# A nanobody against a charged helical surface of a DUF6221 protein

A charged protein surface is well solvated, so a binder must make up for the water it displaces with well-placed polar partners and close nonpolar contact. The helical site on this DUF6221 family protein from Streptomyces posed that problem, with acidic and basic side chains lying beside small hydrophobic patches. All structures and binding effects described here were computed, not measured.

Target: MDDLVRWLGEQLDEDERIAKAATPGPWHARDDGVVSDDGVHWPVAYTDARLGSADVVHISEHDPTRLFNEITFKCKLHAWALNSLRREAPDQVEMVIRLIAETYRHRPGYREEWRA

Starting nanobody: QVQLVETGGGLVQTGGSLRLSCKASGRTSDIKTMGWFRQAPGKERDFVAKINLVVDLTTYADSVKGRFTISRDNASNMVYLLMNNLKPEDTAVYYCAASEYMLLTRVGVGDFDYWGQGTQVTVSS

Structure prediction before any mutation:
């Protein structure tokens, strides 16, 4: 449990690092690319015009603004779980932590015994 | 811009206590974590304690666990470090630090965006 909690915190910190290093959101789709509209239109990515606009929509919807919101949500659940481990339902709280951690199972150091 | 001002440092005997205070001012709405570092003579600046202001999660360096307590007052933008059972090895300049990041595990100097000027704590034998 302590190893899982520490490892999950590390993944949330890494997500935050990646999001902060990227061109700030919000991002918007254009015909053949993605731009940032934080008061200046910066190019973020170019896509092959032959592939249509679906990729640019997907990219623009997964910008740093969205990731910060997801990180904040996961941090609040993580903190609630840690505070609640001193209470009556440790198995249910552990399940929440395991479920959050599954969103990072692609990362180095994930242990399959943590699977919920 | 965020400004941090520390107070409460001084000279104290081994076994004594001090409470450090840090006042944050300026654009503080984006600050998510505040903490304390210390730098002994000839040493690097080392992590002491932090508090995540979004979820109230506290983290301490192993060398201070059980002796130091970090807390905050939301209404006044104050963060405190209560230092009990002080030892000569706690002698250092103590710096308040702030970050726009959640910092669930990170405790590096480079993870903090804003710094105070520091306050001296001296623990006599």
């Amino acid at each position: 449990m302590d190893d899982l909690v520490r490892w999950l915190g590390e993944q949330l910190d890494e997500d935050e690092r990646i999001a902060k290093a990227a061109t700030p959101g919000p991002w918007h789709a254009r015909d053949d690319g993605v731009v940032s509209d934080d008061g200046v239109h910066w190019p973020v990515a170019y896509t092959d015009a032959r592939l249509g606009s679906a990729d640019v929509v997907h990219i623009s919807e997964h910008d740093p603004t969205r990731l910060f919101n997801e990180i904040t949500f996961k941090c609040k659940l993580h903190a609630w779980a840690l505070n609640s481990l001193r209470r009556e339902a440790p198995d249910q709280v552990e399940m929440v932590i395991r479920l959050i951690a599954e969103t990072y199972r692609h990362r180095p150091g994930y242990r399959e015994e943590w699977r919920a | 811009q965020v400004q941090l001002v520390e107070t409460g440092g001084g000279l104290v005997q081994t076994g004594g206590s001090l409470r450090l205070s840090c006042k944050a001012s300026g654009r503080t709405s984006d600050i998510k974590t505040m903490g304390w570092f210390r730098q002994a003579p000839g040493k690097e600046r080392d992590f002491v304690a932090k508090i995540n202001l979004v979820v109230d999660l506290t983290t301490y360096a192993d060398s201070v666990k059980g002796r130091f307590t970090i807390s905050r007052d939301n209404a006044s933008n104050m963060v405190y470090l209560l230092m009990n059972n002080l030892k000569p090895e706690d002698t250092a300049v103590y710096y308040c630090a702030a970050s726009e990041y959640m910092l669930l595990t990170r405790v590096g100097v480079g993870d903090f965006d804003y710094w105070g000027q520091g306050t001296q704590v001296t623990v006599s034998s």

Residues are numbered sequentially along each chain, without an antibody numbering scheme. The nanobody's CDR3 loop lay along the target from G9 to K20 and reached C75, while its CDR2 touched target K76 and A79. Each candidate was made from, and compared with, the best design so far, called the parent. All mutations were in the binder.

## 1. E100T/T105V

E100T/T105V was computed to be favorable and became the parent. E100 had only grazed target E16 and K20, whereas threonine hydrogen-bonded to K20 through both side chain and backbone. Binder K32 also gained a salt bridge to E16, perhaps helped by removal of the nearby negative charge. V105 gave up threonine's side-chain hydrogen bond to target D13 but kept the backbone bond and the contacts with G9 and E10, adding R6. This comparison did not separate the two mutations.

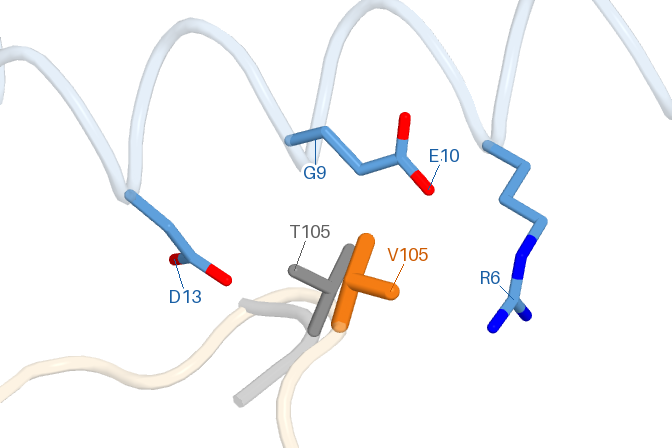
T105V beside target R6, G9, E10 and D13, with the old side chain gray, the new one orange and target residues blue. Each close-up shows one of several predicted models, with close polar atoms joined by dashes; a bond that most other predictions lack is treated as absent in the text.

## 2. Y101M

Predicted binding improved with Y101M, which was carried forward. Tyrosine had rested against target E16 and K20, and methionine also reached R17. Binder D113 gained a salt bridge to K20, while T100 lost its backbone bond there. An aliphatic side chain may fit the hydrocarbon stems of these charged residues better than a ring.

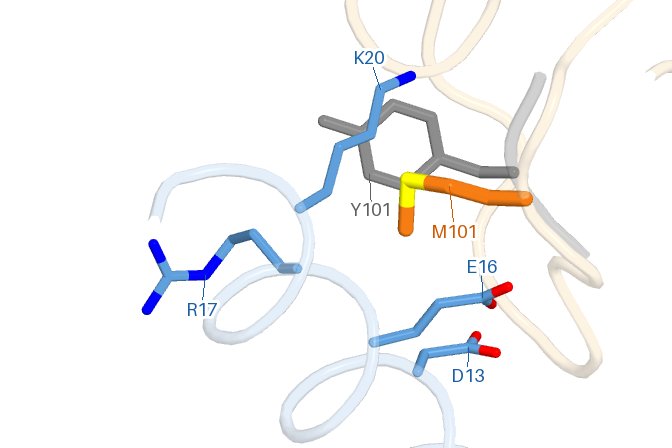
Y101M with target D13, E16, R17 and K20.

## 3. V105P

V105P was predicted to be harmful and was dropped. Proline still touched target G9 and E10 but, lacking an amide hydrogen, could not keep valine's backbone bond to D13. Binder R106 lost its own backbone bond to D13, though it gained a salt bridge there. The loop probably depended on these main-chain anchors.

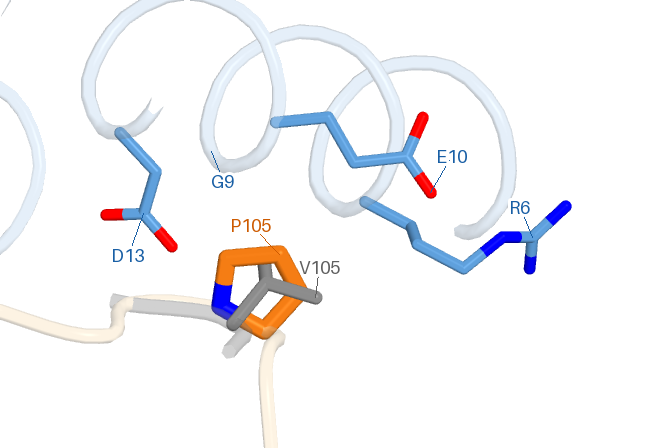
V105P with target R6, G9, E10 and D13.

## 4. R106V

By the model, R106V was less likely to bind, so the parent stayed. Valine kept the backbone bond and contact with target D13 but lost the salt bridge to E14. That ion pair was apparently worth more than relief from the like charge of target R17.

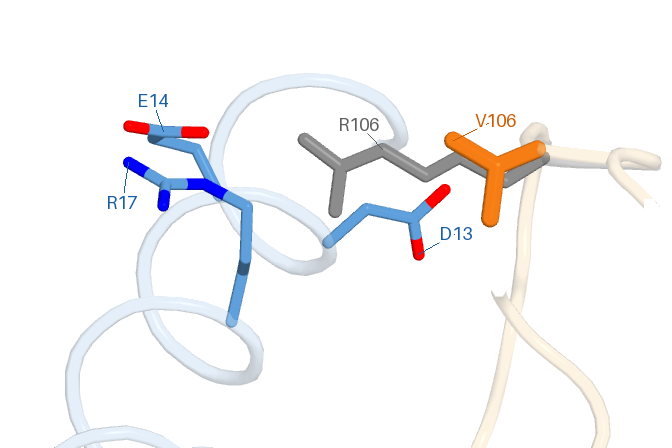
R106V with target D13, E14 and R17.

## 5. V105W

V105W was predicted to bind far worse and was discarded. Tryptophan retained valine's contacts and added target R6, but binder L104 lost touch with G9. Glycine lets a partner approach a helix closely, and the large indole may have hindered that approach.

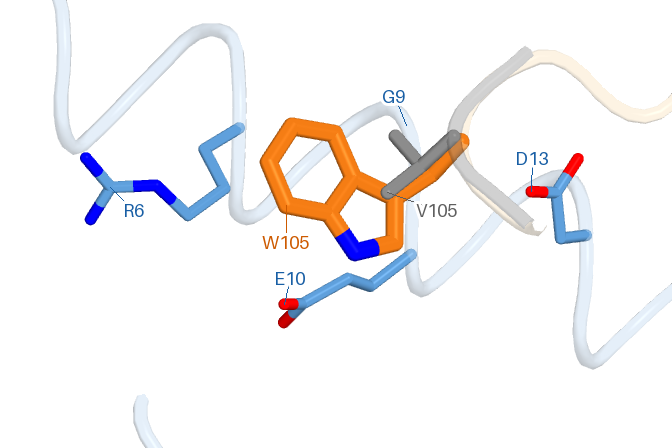
V105W with target R6, G9, E10 and D13.

## 6. L104M/V105T

Predicted binding was essentially unchanged by L104M/V105T, and the parent was retained. Like leucine, M104 lay against target G9, L12 and C75 and bonded to D13 through its backbone. T105 restored the side-chain hydrogen bond to D13. Either both mutations were neutral or their effects cancelled.

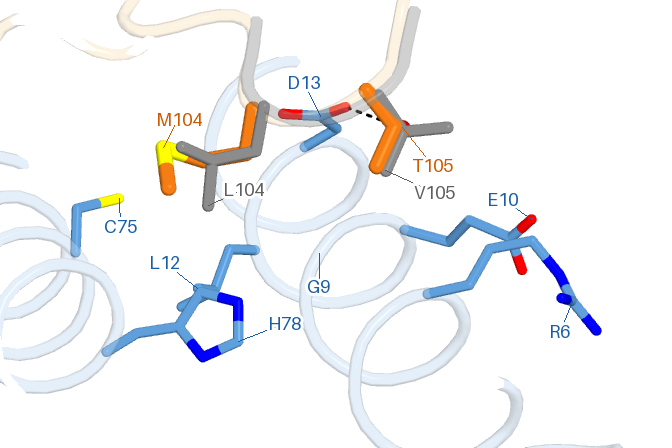
L104M/V105T with target G9, E10, L12, D13 and C75.

## 7. V54L/L104Y

V54L/L104Y was computed to be unfavorable and was set aside. L54 touched target K76 as valine had. Y104 kept leucine's contacts and added a hydrogen bond to target H78, while binder M101 lost R17. The ring may have shifted the loop, although V54L could also have been responsible.

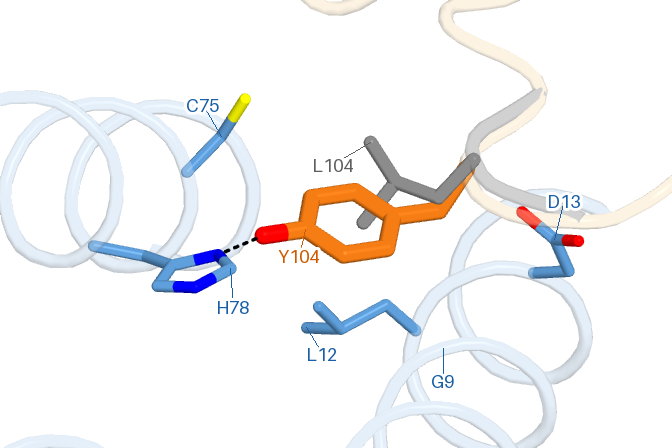
L104Y with target G9, L12, D13, C75 and H78.

## 8. L104M

L104M alone was predicted to be helpful, giving a new parent. Its target partners remained G9, L12, C75 and D13, but binder R106 drew against E10 and E14 and gained a salt bridge to E10. Flexible, unbranched methionine may have let the loop settle more closely. Comparison with candidate 6 suggested that V105T had cancelled this gain, so valine suited position 105 better despite threonine's extra hydrogen bond.

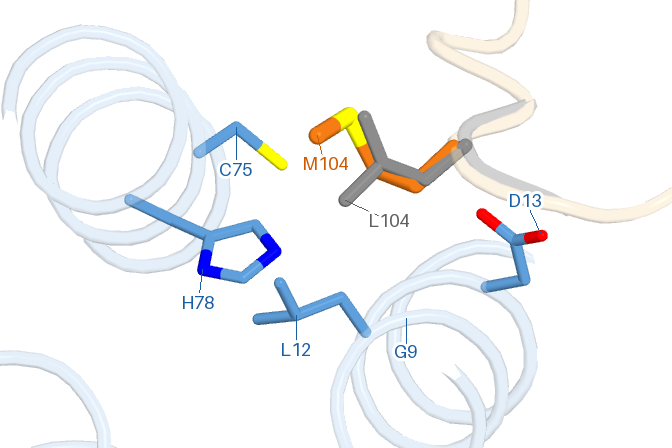
L104M with target G9, L12, D13, C75 and H78.

## 9. L103E

L103E reduced predicted binding and was not kept. Leucine had only brushed target D13 and E16, whereas glutamate put a negative charge near D13. Binder M104 also lost contact with L12. Repulsion plausibly contributed, as might the loss of leucine's influence on loop shape.

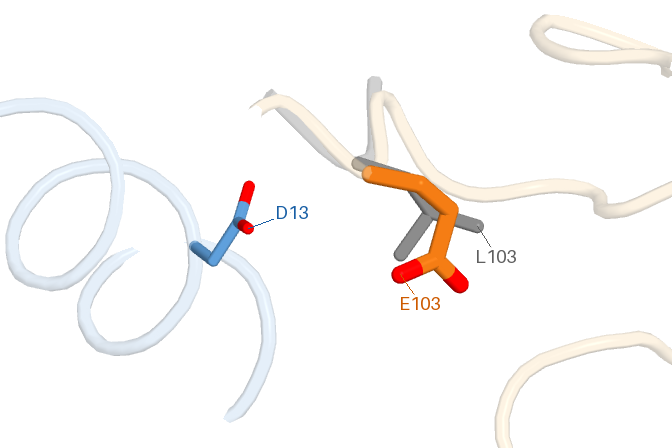
L103E with target D13.

## 10. T58P/M102P

The model made T58P/M102P less likely to bind, and the parent stood. Position 58 had no persistent target contact as either residue. P102 still touched target E16 but lost methionine's backbone bond to it and the contact with C75; the bridge from binder K32 to E16 also disappeared. These losses offered a likely explanation, though T58P could have disturbed the nanobody's fold.

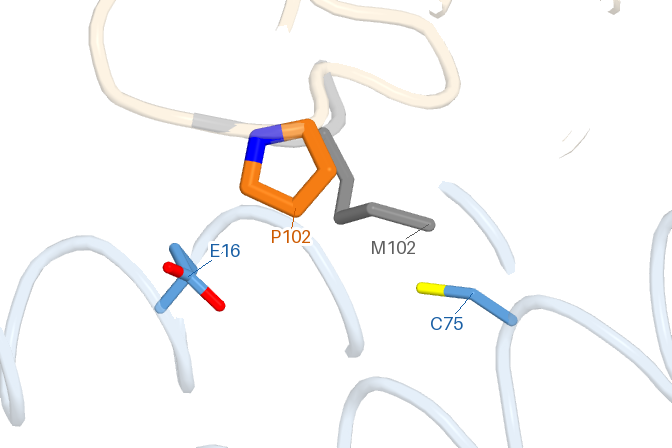
M102P with target E16 and C75.

## 11. R106P

R106P was predicted to bind worse and was rejected. Arginine had formed salt bridges to target E10 and E14 and a backbone bond to D13, whereas proline made no lasting contact. It offered neither a charge nor an amide hydrogen for this acidic patch.

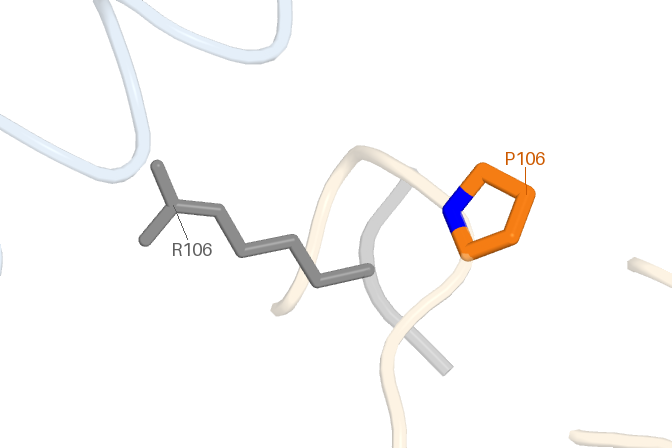
R106P, with the old binder laid onto the new pose and no target residue close enough to be drawn.

## 12. L103N/R106K

L103N/R106K was computed to be unfavorable, leaving the parent in place. N103 gained a backbone bond to target E16. K106 kept the backbone bond to D13 but formed neither of arginine's salt bridges. Lysine may lack the reach and broad guanidinium group needed to span E10 and E14, but the loss of L103 could also have mattered.

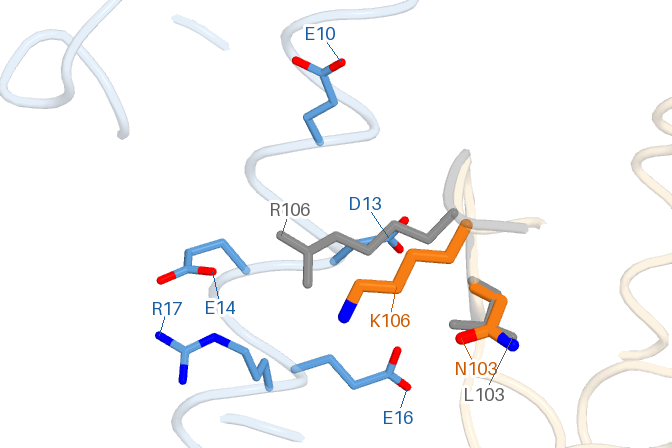
L103N/R106K with target E10, D13, E14, E16 and R17.

## 13. L103R/M104I

Predicted binding fell sharply with L103R/M104I, which was abandoned. R103 gained a backbone bond to target E16 but sat near the like charge of K20, and binder K32 lost its bridge to E16. I104 kept methionine's contacts. Repulsion or isoleucine's branching near the backbone could have been costly, and neither was isolated.

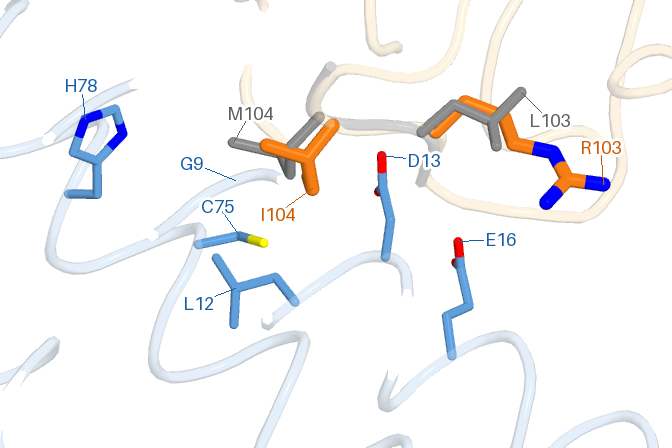
L103R/M104I with target G9, L12, D13, E16 and C75.

## 14. M101L

M101L was predicted to be harmless but no improvement, so methionine stayed. Leucine touched target E16 and K20 without reaching R17. Binder K32 and R106 lost their bridges to E16 and E10, respectively, while L103 bonded to E16 through its backbone. Aliphatic character at 101 therefore seemed more important than contact with R17.

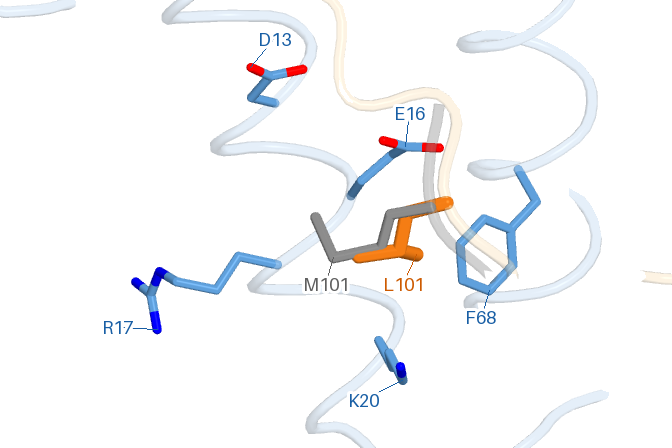
M101L with target D13, E16, R17 and K20.

## 15. V105F

V105F was less likely to bind, according to the model, and was not adopted. Phenylalanine kept valine's contacts and added target R6, while binder R106 lost its bridge to E10. As with tryptophan, a ring seemed too bulky over G9.

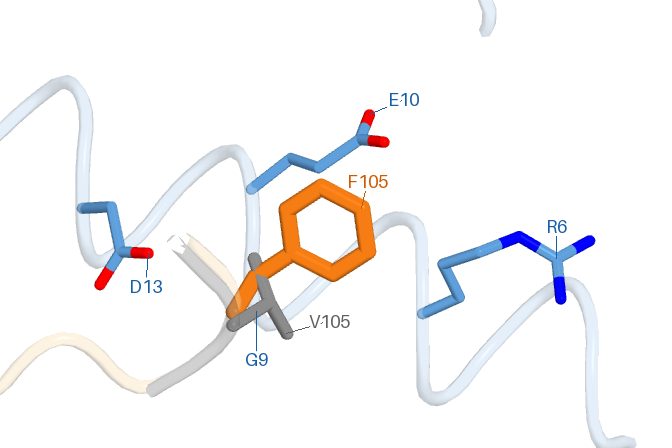
V105F with target R6, G9, E10 and D13.

## 16. L103V

L103V was computed to be strongly unfavorable and was discarded. Unlike the loosely engaged leucine, valine pressed against target L12, D13 and E16 and made a backbone bond to E16. However, binder M104 lost L12, and K32 lost its bridge to E16. The contacts did not explain so large a decline; leucine may have supported the loop's conformation.

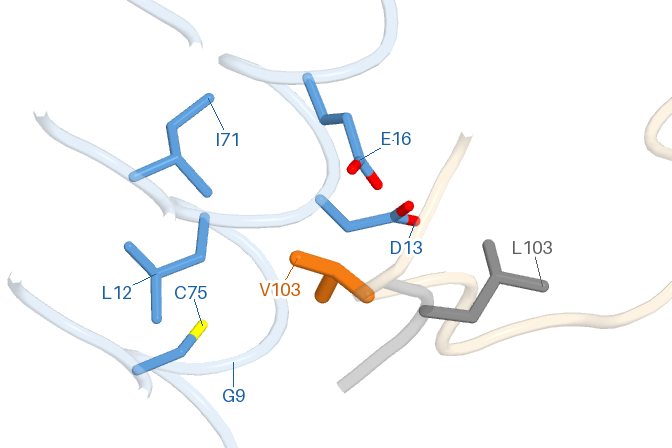
L103V with target G9, L12, D13, E16, I71 and C75.

## The resulting design

Candidate 8 was the best overall, carrying E100T/Y101M/L104M/T105V. It was predicted to bind far better than the starting nanobody, with moderate confidence in the modelled interface.

Final nanobody: QVQLVETGGGLVQTGGSLRLSCKASGRTSDIKTMGWFRQAPGKERDFVAKINLVVDLTTYADSVKGRFTISRDNASNMVYLLMNNLKPEDTAVYYCAASTMMLMVRVGVGDFDYWGQGTQVTVSS

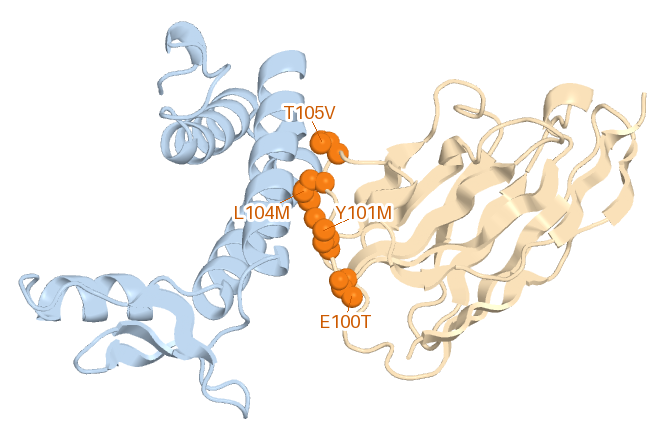
The final complex, with the target pale blue, the binder pale orange and side chains that differ from the start as orange spheres.

## What this target wants from a binder

The predictions favored a CDR3 anchored by its backbone, with binder residue 102 bonded to target E16 and residues 104 to 106 bonded to D13. Its side chains were best kept largely aliphatic: methionine or leucine at 101, methionine at 104 against target G9, L12 and C75, and compact valine at 105 over G9. Binder M102 covered C75, while V54 and V55 lay against K76.

Among polar partners, the model favored arginine at 106 for target E10 and E14. The best design also paired binder K32 with E16, and T100 and D113 with K20, though none of these was tested alone.

The predictions argued against proline at the backbone anchors, aromatic rings at 101 and 105, and replacing L103 despite its slight contact with the target. Added contacts were not enough by themselves, since several candidates gained them and were still predicted to bind worse.